User: The target is a bacterial RelE/ParE family toxin from a type II toxin-antitoxin system: MKRISAFFFATEGGSEPVRQWLVELGNPDKRIIGEDIKVIEFGWPRDYHPPSLVKNLDGAVCEVRSNISDKRIARVLFAVIGSEMILLHGFIKKSQKTPKPDLDLAKDRLKQYQRSHRHGKK

The starting binder is a nanobody: EVQLVESGGGVVQPGGSLRLSCAASGFTLSDYWMYWYRQAAGIERELIARISPSGLIFYVDSVKGRFTISRDNSENTMYLQMNSLRAEDTGLYYCAKPESPNTVLSVERIWGQGTLVTVSS

Computed backbone of the complex, before any changes:
Amino acid sequence: MKRISAFFFATEGGSEPVRQWLVELGNPDKRIIGEDIKVIEFGWPRDYHPPSLVKNLDGAVCEVRSNISDKRIARVLFAVIGSEMILLHGFIKKSQKTPKPDLDLAKDRLKQYQRSHRHGKK
Amino acid sequence: EVQLVESGGGVVQPGGSLRLSCAASGFTLSDYWMYWYRQAAGIERELIARISPSGLIFYVDSVKGRFTISRDNSENTMYLQMNSLRAEDTGLYYCAKPESPNTVLSVERIWGQGTLVTVSS
Repeated sequence: MKRISAFFFATEGGSEPVRQWLVELGNPDKRIIGEDIKVIEFGWPRDYHPPSLVKNLDGAVCEVRSNISDKRIARVLFAVIGSEMILLHGFIKKSQKTPKPDLDLAKDRLKQYQRSHRHGKK
Repeated sequence: EVQLVESGGGVVQPGGSLRLSCAASGFTLSDYWMYWYRQAAGIERELIARISPSGLIFYVDSVKGRFTISRDNSENTMYLQMNSLRAEDTGLYYCAKPESPNTVLSVERIWGQGTLVTVSS
């Protein structure tokens, strides 16, 4: 049974950046990333292997790291709210450190999501 | 066999209303994240609303307050009530499901045929 359920962040205009990015990556890379996210869905917050699969970044934002084809590392930034795992931003970088612009983008998208759901009463 | 059949599209004046239906067969609709997308001419399909198995709902800003997504689990059908329609709402409306309940293992969508909504004076 899943402990959390992943879904894609959608922009105000209906674009789904992480879903689009995964479609463009194609197999085998999108499957590798999807399987790693599945491991997190079933084992959150600690019952997954290896422990380095997830890195806690700043505030509520976390990162899943996937070893994909051609010795690349795919990174998907996400947040968990309740039982929901919101996929905020995906990218491929060779540096070990998450670049500040990518982290800031994920944080901005998370704030946008939270404000939309709080202000959706009207 | 998995099928999604949209209906309820038509021609309507600005300010008018339409109710779209998405009849699902071959799977239990409430087990899946379900989506409404729309496609204007020359543009890729864009998400406009979605509903989770637990009933969490999302709308894009351009339809908030005007459109309402809902479902009837006993009829295995999802709906989109569209009020206060505008010319920019014109397009082909699709319902969609992921291939499996685990949406990230299948980023592809299974689509219906679409139903055309035209908002014109």

Where does it sit?

Model: Numbering each chain sequentially, the binder's CDR3 lies against target helix residues from R19 to E41 and strand residues A6 and F8. CDR2 meets target F7, F8, A10 and E84, while the framework touches the target's loop from E12 to E16. All structures and outcomes here are computed rather than measured, with each effect resting on a model's assessment of the interface.

User: Binder F58, in CDR2, rests on target A10. Does F58→M make the binder less sticky?

Model: No, it is predicted to become stickier, and this candidate becomes the parent sequence. Methionine meets target F7 instead, perhaps because a flexible chain fits more easily beside that ring.

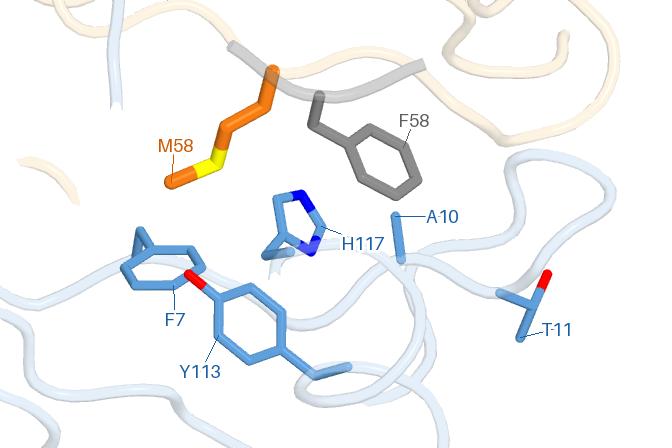
F58→M near target F7, A10 and Y113, with the old side chain gray, the new one orange and target residues blue. Dashes in these pictures mark polar contacts in a single prediction; only those that persist from model to model count as bonds in the text.

User: Binder E108, in CDR3, touches target V23 and forms a salt bridge with K30. Assume E108→D is introduced. Is binding predicted to drop?

Model: Yes, it is, so E108 stays. Aspartate keeps the bridge but loses target V23, suggesting that glutamate's extra carbon provides useful packing.

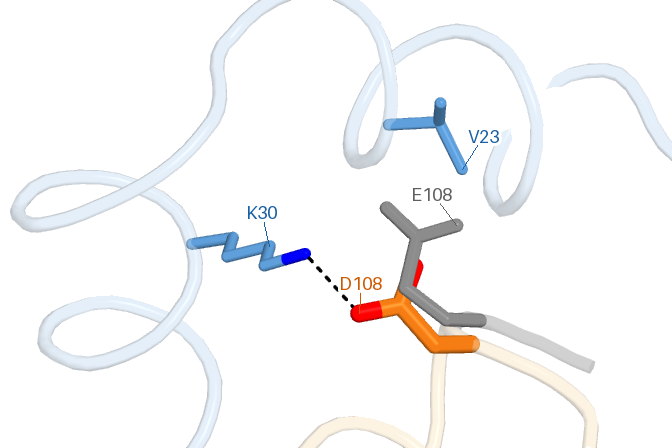
E108→D near target V23 and K30.

User: Binder R109, in CDR3, forms a salt bridge with target E16 and lies against the like-charged R19. Rate R109→K as positive, negative or null for affinity.

Model: Strongly negative, the prediction says, so R109 stays. No reliable bound arrangement emerges, leaving no contacts to interpret, but positive charge alone seems insufficient.

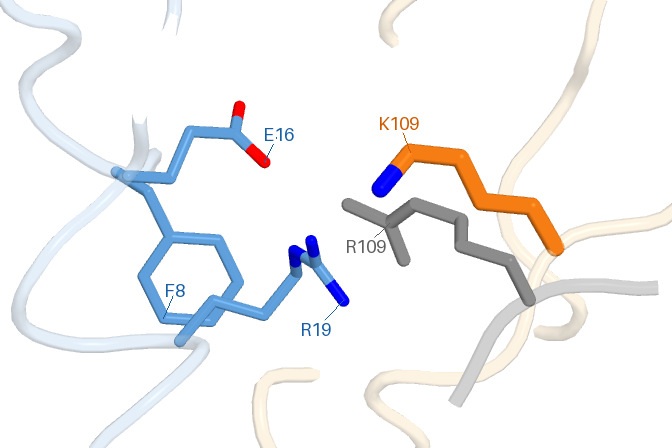
R109→K near target F8, E16 and R19.

User: Binder T103, in CDR3, touches target A6 and F8 and hydrogen-bonds to the A6 backbone. What happens with T103→I?

Model: Predicted binding improves, and the mutation joins the parent sequence. Isoleucine lies against target F7 and F8, where nonpolar packing probably outweighs the lost hydrogen bond.

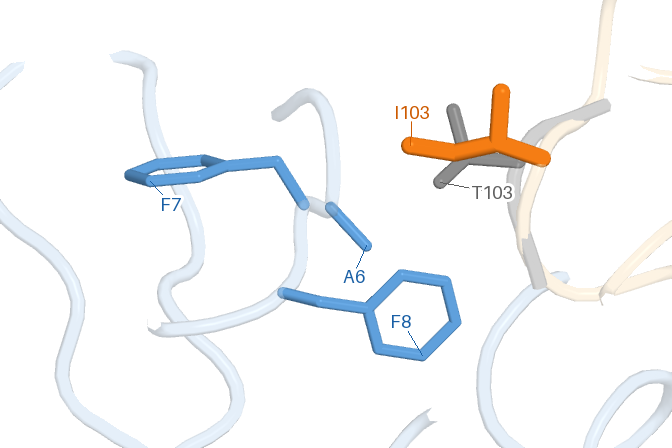
T103→I near target A6, F7 and F8.

User: Binder R109 still pairs with target E16. Is binding better after R109→Y, or not?

Model: It is predicted to be far worse, so arginine remains. Tyrosine touches and hydrogen-bonds to target R19 but lacks the E16 salt bridge. Binder E108 also loses its bridge to target K30, and both losses may contribute.

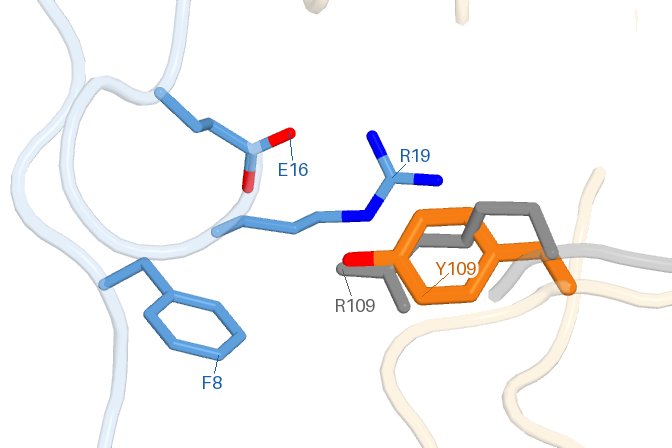
R109→Y near target F8, E16 and R19.

User: Binder V107, in CDR3, nestles among target F8, R19, L22 and V23, with a backbone hydrogen bond to R19. If V107→L is the only difference from the parent sequence, does binding remain the same?

Model: Yes, about the same as modelled, and valine is kept. Leucine retains that bond and the packing with target F8, L22 and V23, which may explain the tolerance.

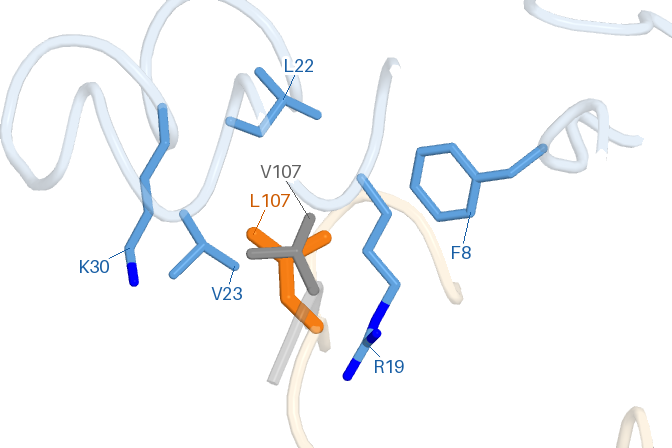
V107→L near target F8, R19, L22 and V23.

User: Binder S106, in CDR3, has no consistent contact with the target. Is the S106→G candidate less sticky?

Model: No, it is expected to be stickier, and it becomes the parent sequence. Glycine has no lasting target contact either, so contacts don't explain the gain. Its backbone freedom might help the loop settle.

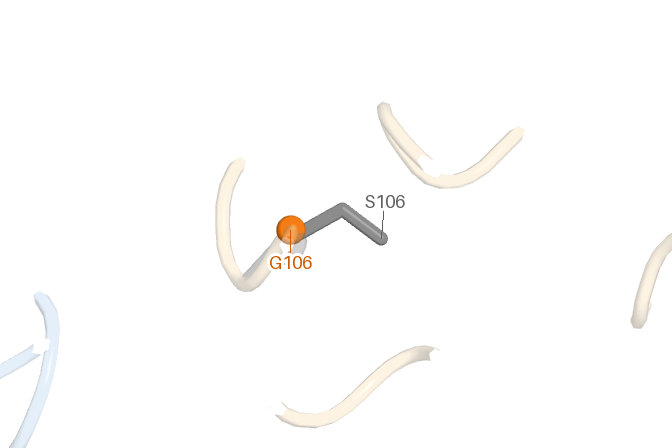
S106→G, with no target residue near enough to draw.

User: Binder L105, in CDR3, lies on target G34 and E35. Assuming L105→E, is binding predicted to drop?

Model: Yes, sharply, so L105 stays. Glutamate loses that packing and puts a negative charge near target E35, which probably repels it.

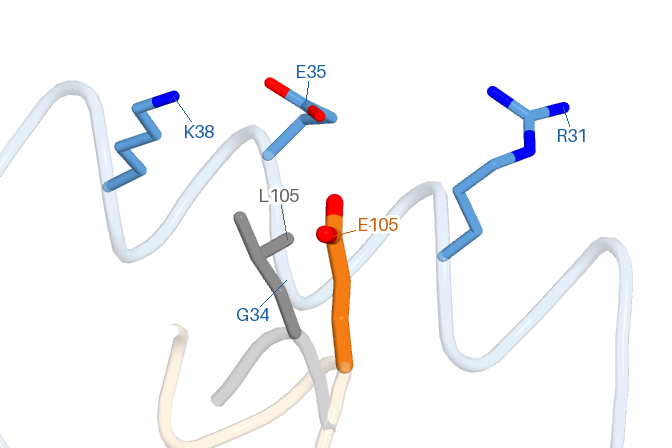
L105→E near target R31, G34, E35 and K38.

User: Back to binder R109, beside target E16 and R19. Is R109→L positive, negative or null for affinity?

Model: Negative, by prediction, and it is not kept. Leucine touches target R19 but cannot pair with E16. Binder R50 picks up a salt bridge to target E16, apparently without making up the loss.

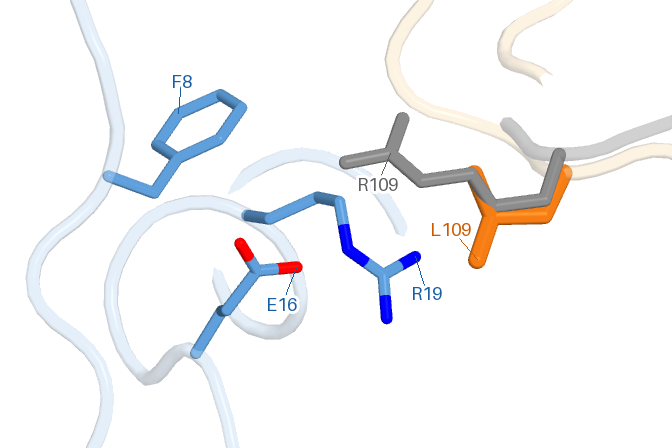
R109→L near target F8, E16 and R19.

User: Binder V107 now touches target L22, V23 and K30, with its backbone bonded to R19. What happens if we go with V107→F?

Model: Modelled binding gets much weaker, so valine stays. The ring reaches target F8, R19, V23 and K30, but the backbone hydrogen bond and L22 contact disappear. Its bulk may push the loop out of place.

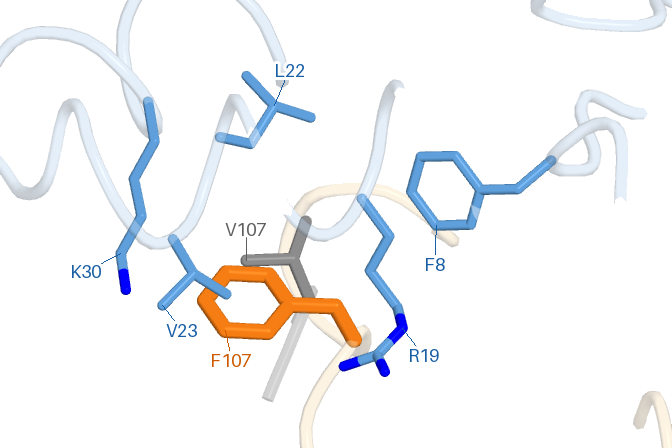
V107→F near target F8, R19, L22, V23 and K30.

User: Binder R50, in CDR2, hydrogen-bonds to the backbone of target F8. Is binding better after R50→I?

Model: No, it is predicted to be far worse, and R50 remains. This candidate cannot be placed on the target with confidence. Isoleucine's side chain cannot donate that hydrogen bond, which may be an anchor.

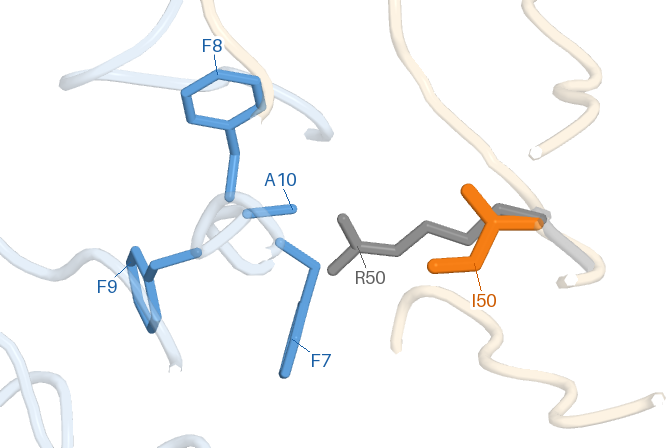
R50→I overlaid on the parent sequence's pose, near target F7, F8, F9 and A10.

User: Binder M58 now touches target F7 and Y113. With M58→V as the only difference, does binding remain the same?

Model: No, computed binding decreases greatly, so methionine stays. Valine trades both contacts for target H117. A short, branched chain probably cannot span the two aromatic rings.

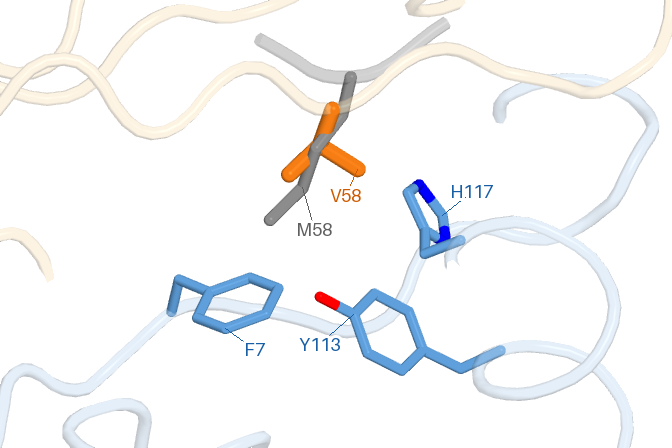
M58→V near target F7, Y113 and H117.

User: Binder V107 sits against target L22, V23 and K30. Does V107→I make the binder less sticky?

Model: Yes, less sticky in the prediction, so the parent sequence stands. Isoleucine keeps valine's contacts and adds packing with target F8 and R19, so these contacts don't explain the drop. Since leucine is tolerated, shape may matter as well as size.

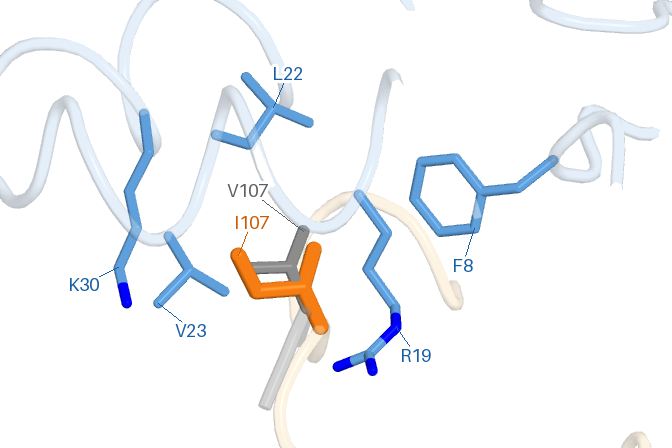
V107→I near target F8, R19, L22, V23 and K30.

User: Binder L56, in CDR2, leans on target E84. Assume L56→D is introduced. Is binding predicted to drop?

Model: Yes, it is predicted to drop, and leucine stays. Aspartate holds no stable target contact, plausibly because target E84 repels it. Binder M58 also loses touch with target F7.

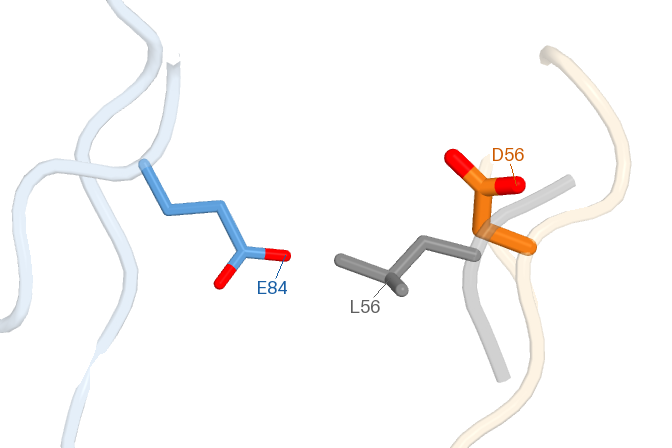
L56→D near target E84.

User: Binder V107 has its backbone bond to target R19 and its packing with L22, V23 and K30. Rate V107→W for affinity.

Model: Strongly negative as modelled, so it is set aside. Tryptophan keeps only target V23 and K30, while binder Y37 and L47 lose their hydrogen bonds to target E16 and G14. The ring seems too large for this spot.

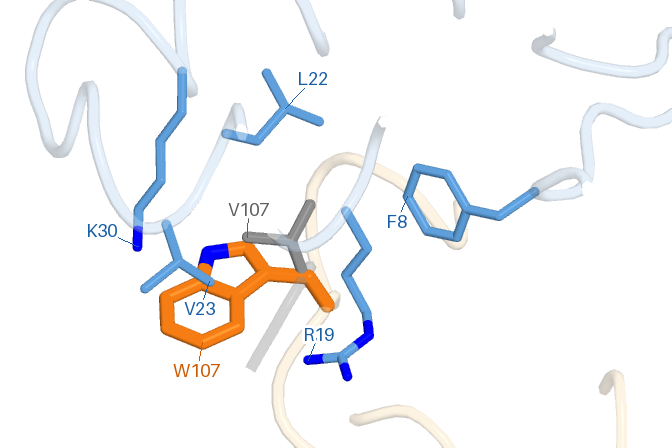
V107→W near target F8, R19, L22, V23 and K30.

User: Binder R50 still bonds to the backbone of target F8. What happens with R50→M?

Model: Predicted binding gets much weaker, and arginine is retained. No trustworthy placement emerges. Methionine is long and flexible yet fares like isoleucine, suggesting that arginine's charged, hydrogen-bonding tip matters.

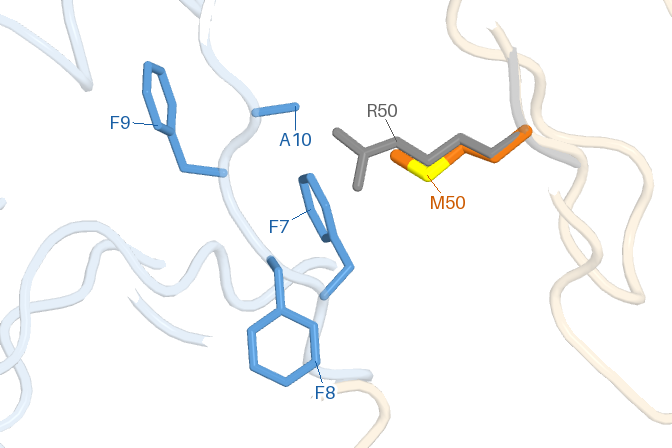
R50→M overlaid on the parent sequence's pose, near target F7, F8, F9 and A10.

User: Binder L56 rests against target E84. Is binding better after L56→T, or not?

Model: Not better; it is predicted to be roughly unchanged, and L56 stays. Threonine only grazes target E84, so close packing here may matter less than avoiding a negative charge.

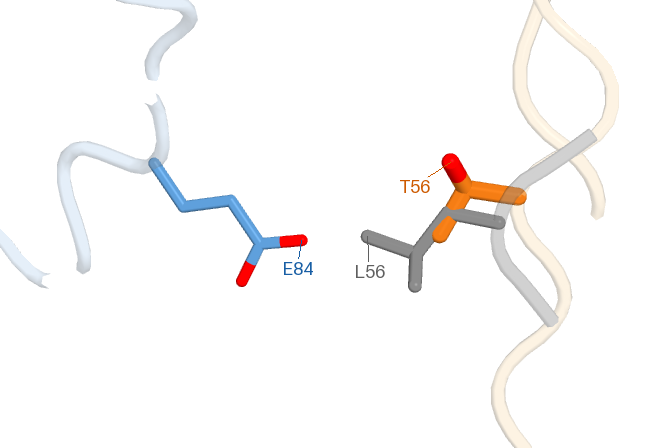
L56→T near target E84.

User: Which design comes out best overall?

Model: The one carrying F58→M, T103→I and S106→G. It is predicted to bind far better than the start, with a confidently modelled interface: EVQLVESGGGVVQPGGSLRLSCAASGFTLSDYWMYWYRQAAGIERELIARISPSGLIMYVDSVKGRFTISRDNSENTMYLQMNSLRAEDTGLYYCAKPESPNIVLGVERIWGQGTLVTVSS

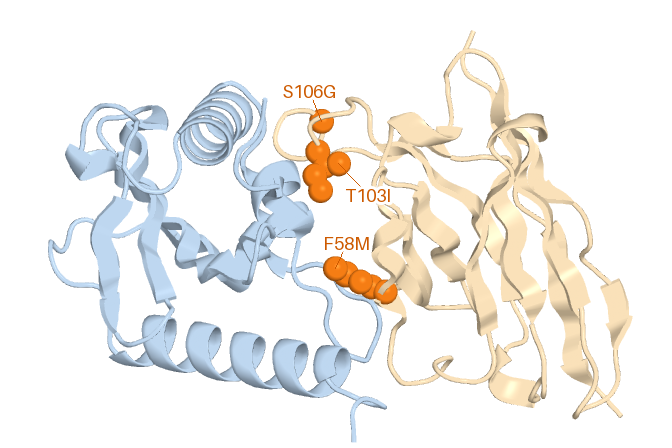
The final complex, with the target pale blue, the binder pale orange and binder mutations F58→M, T103→I and S106→G as orange spheres.

User: What does this target want from a binder?

Model: The predictions favor nonpolar side chains against its aromatic residues: binder I103 on target F7 and F8, and flexible binder M58 reaching target F7 and Y113. They also favor two binder arginines, R50 for the backbone of target F8 and R109 for target E16.

Along the target's helices, they favor compact valine at binder 107, with leucine tolerated, leucine at 105, and glutamate at 108 to reach both target V23 and K30. Glycine is preferred to serine at binder 106, possibly for loop shape.

They argue against aromatic rings or isoleucine at binder 107, valine at 58, and acidic side chains at 105 or 56, which face target E35 and E84. They also disfavor every tested replacement of the two arginines, even lysine at binder 109.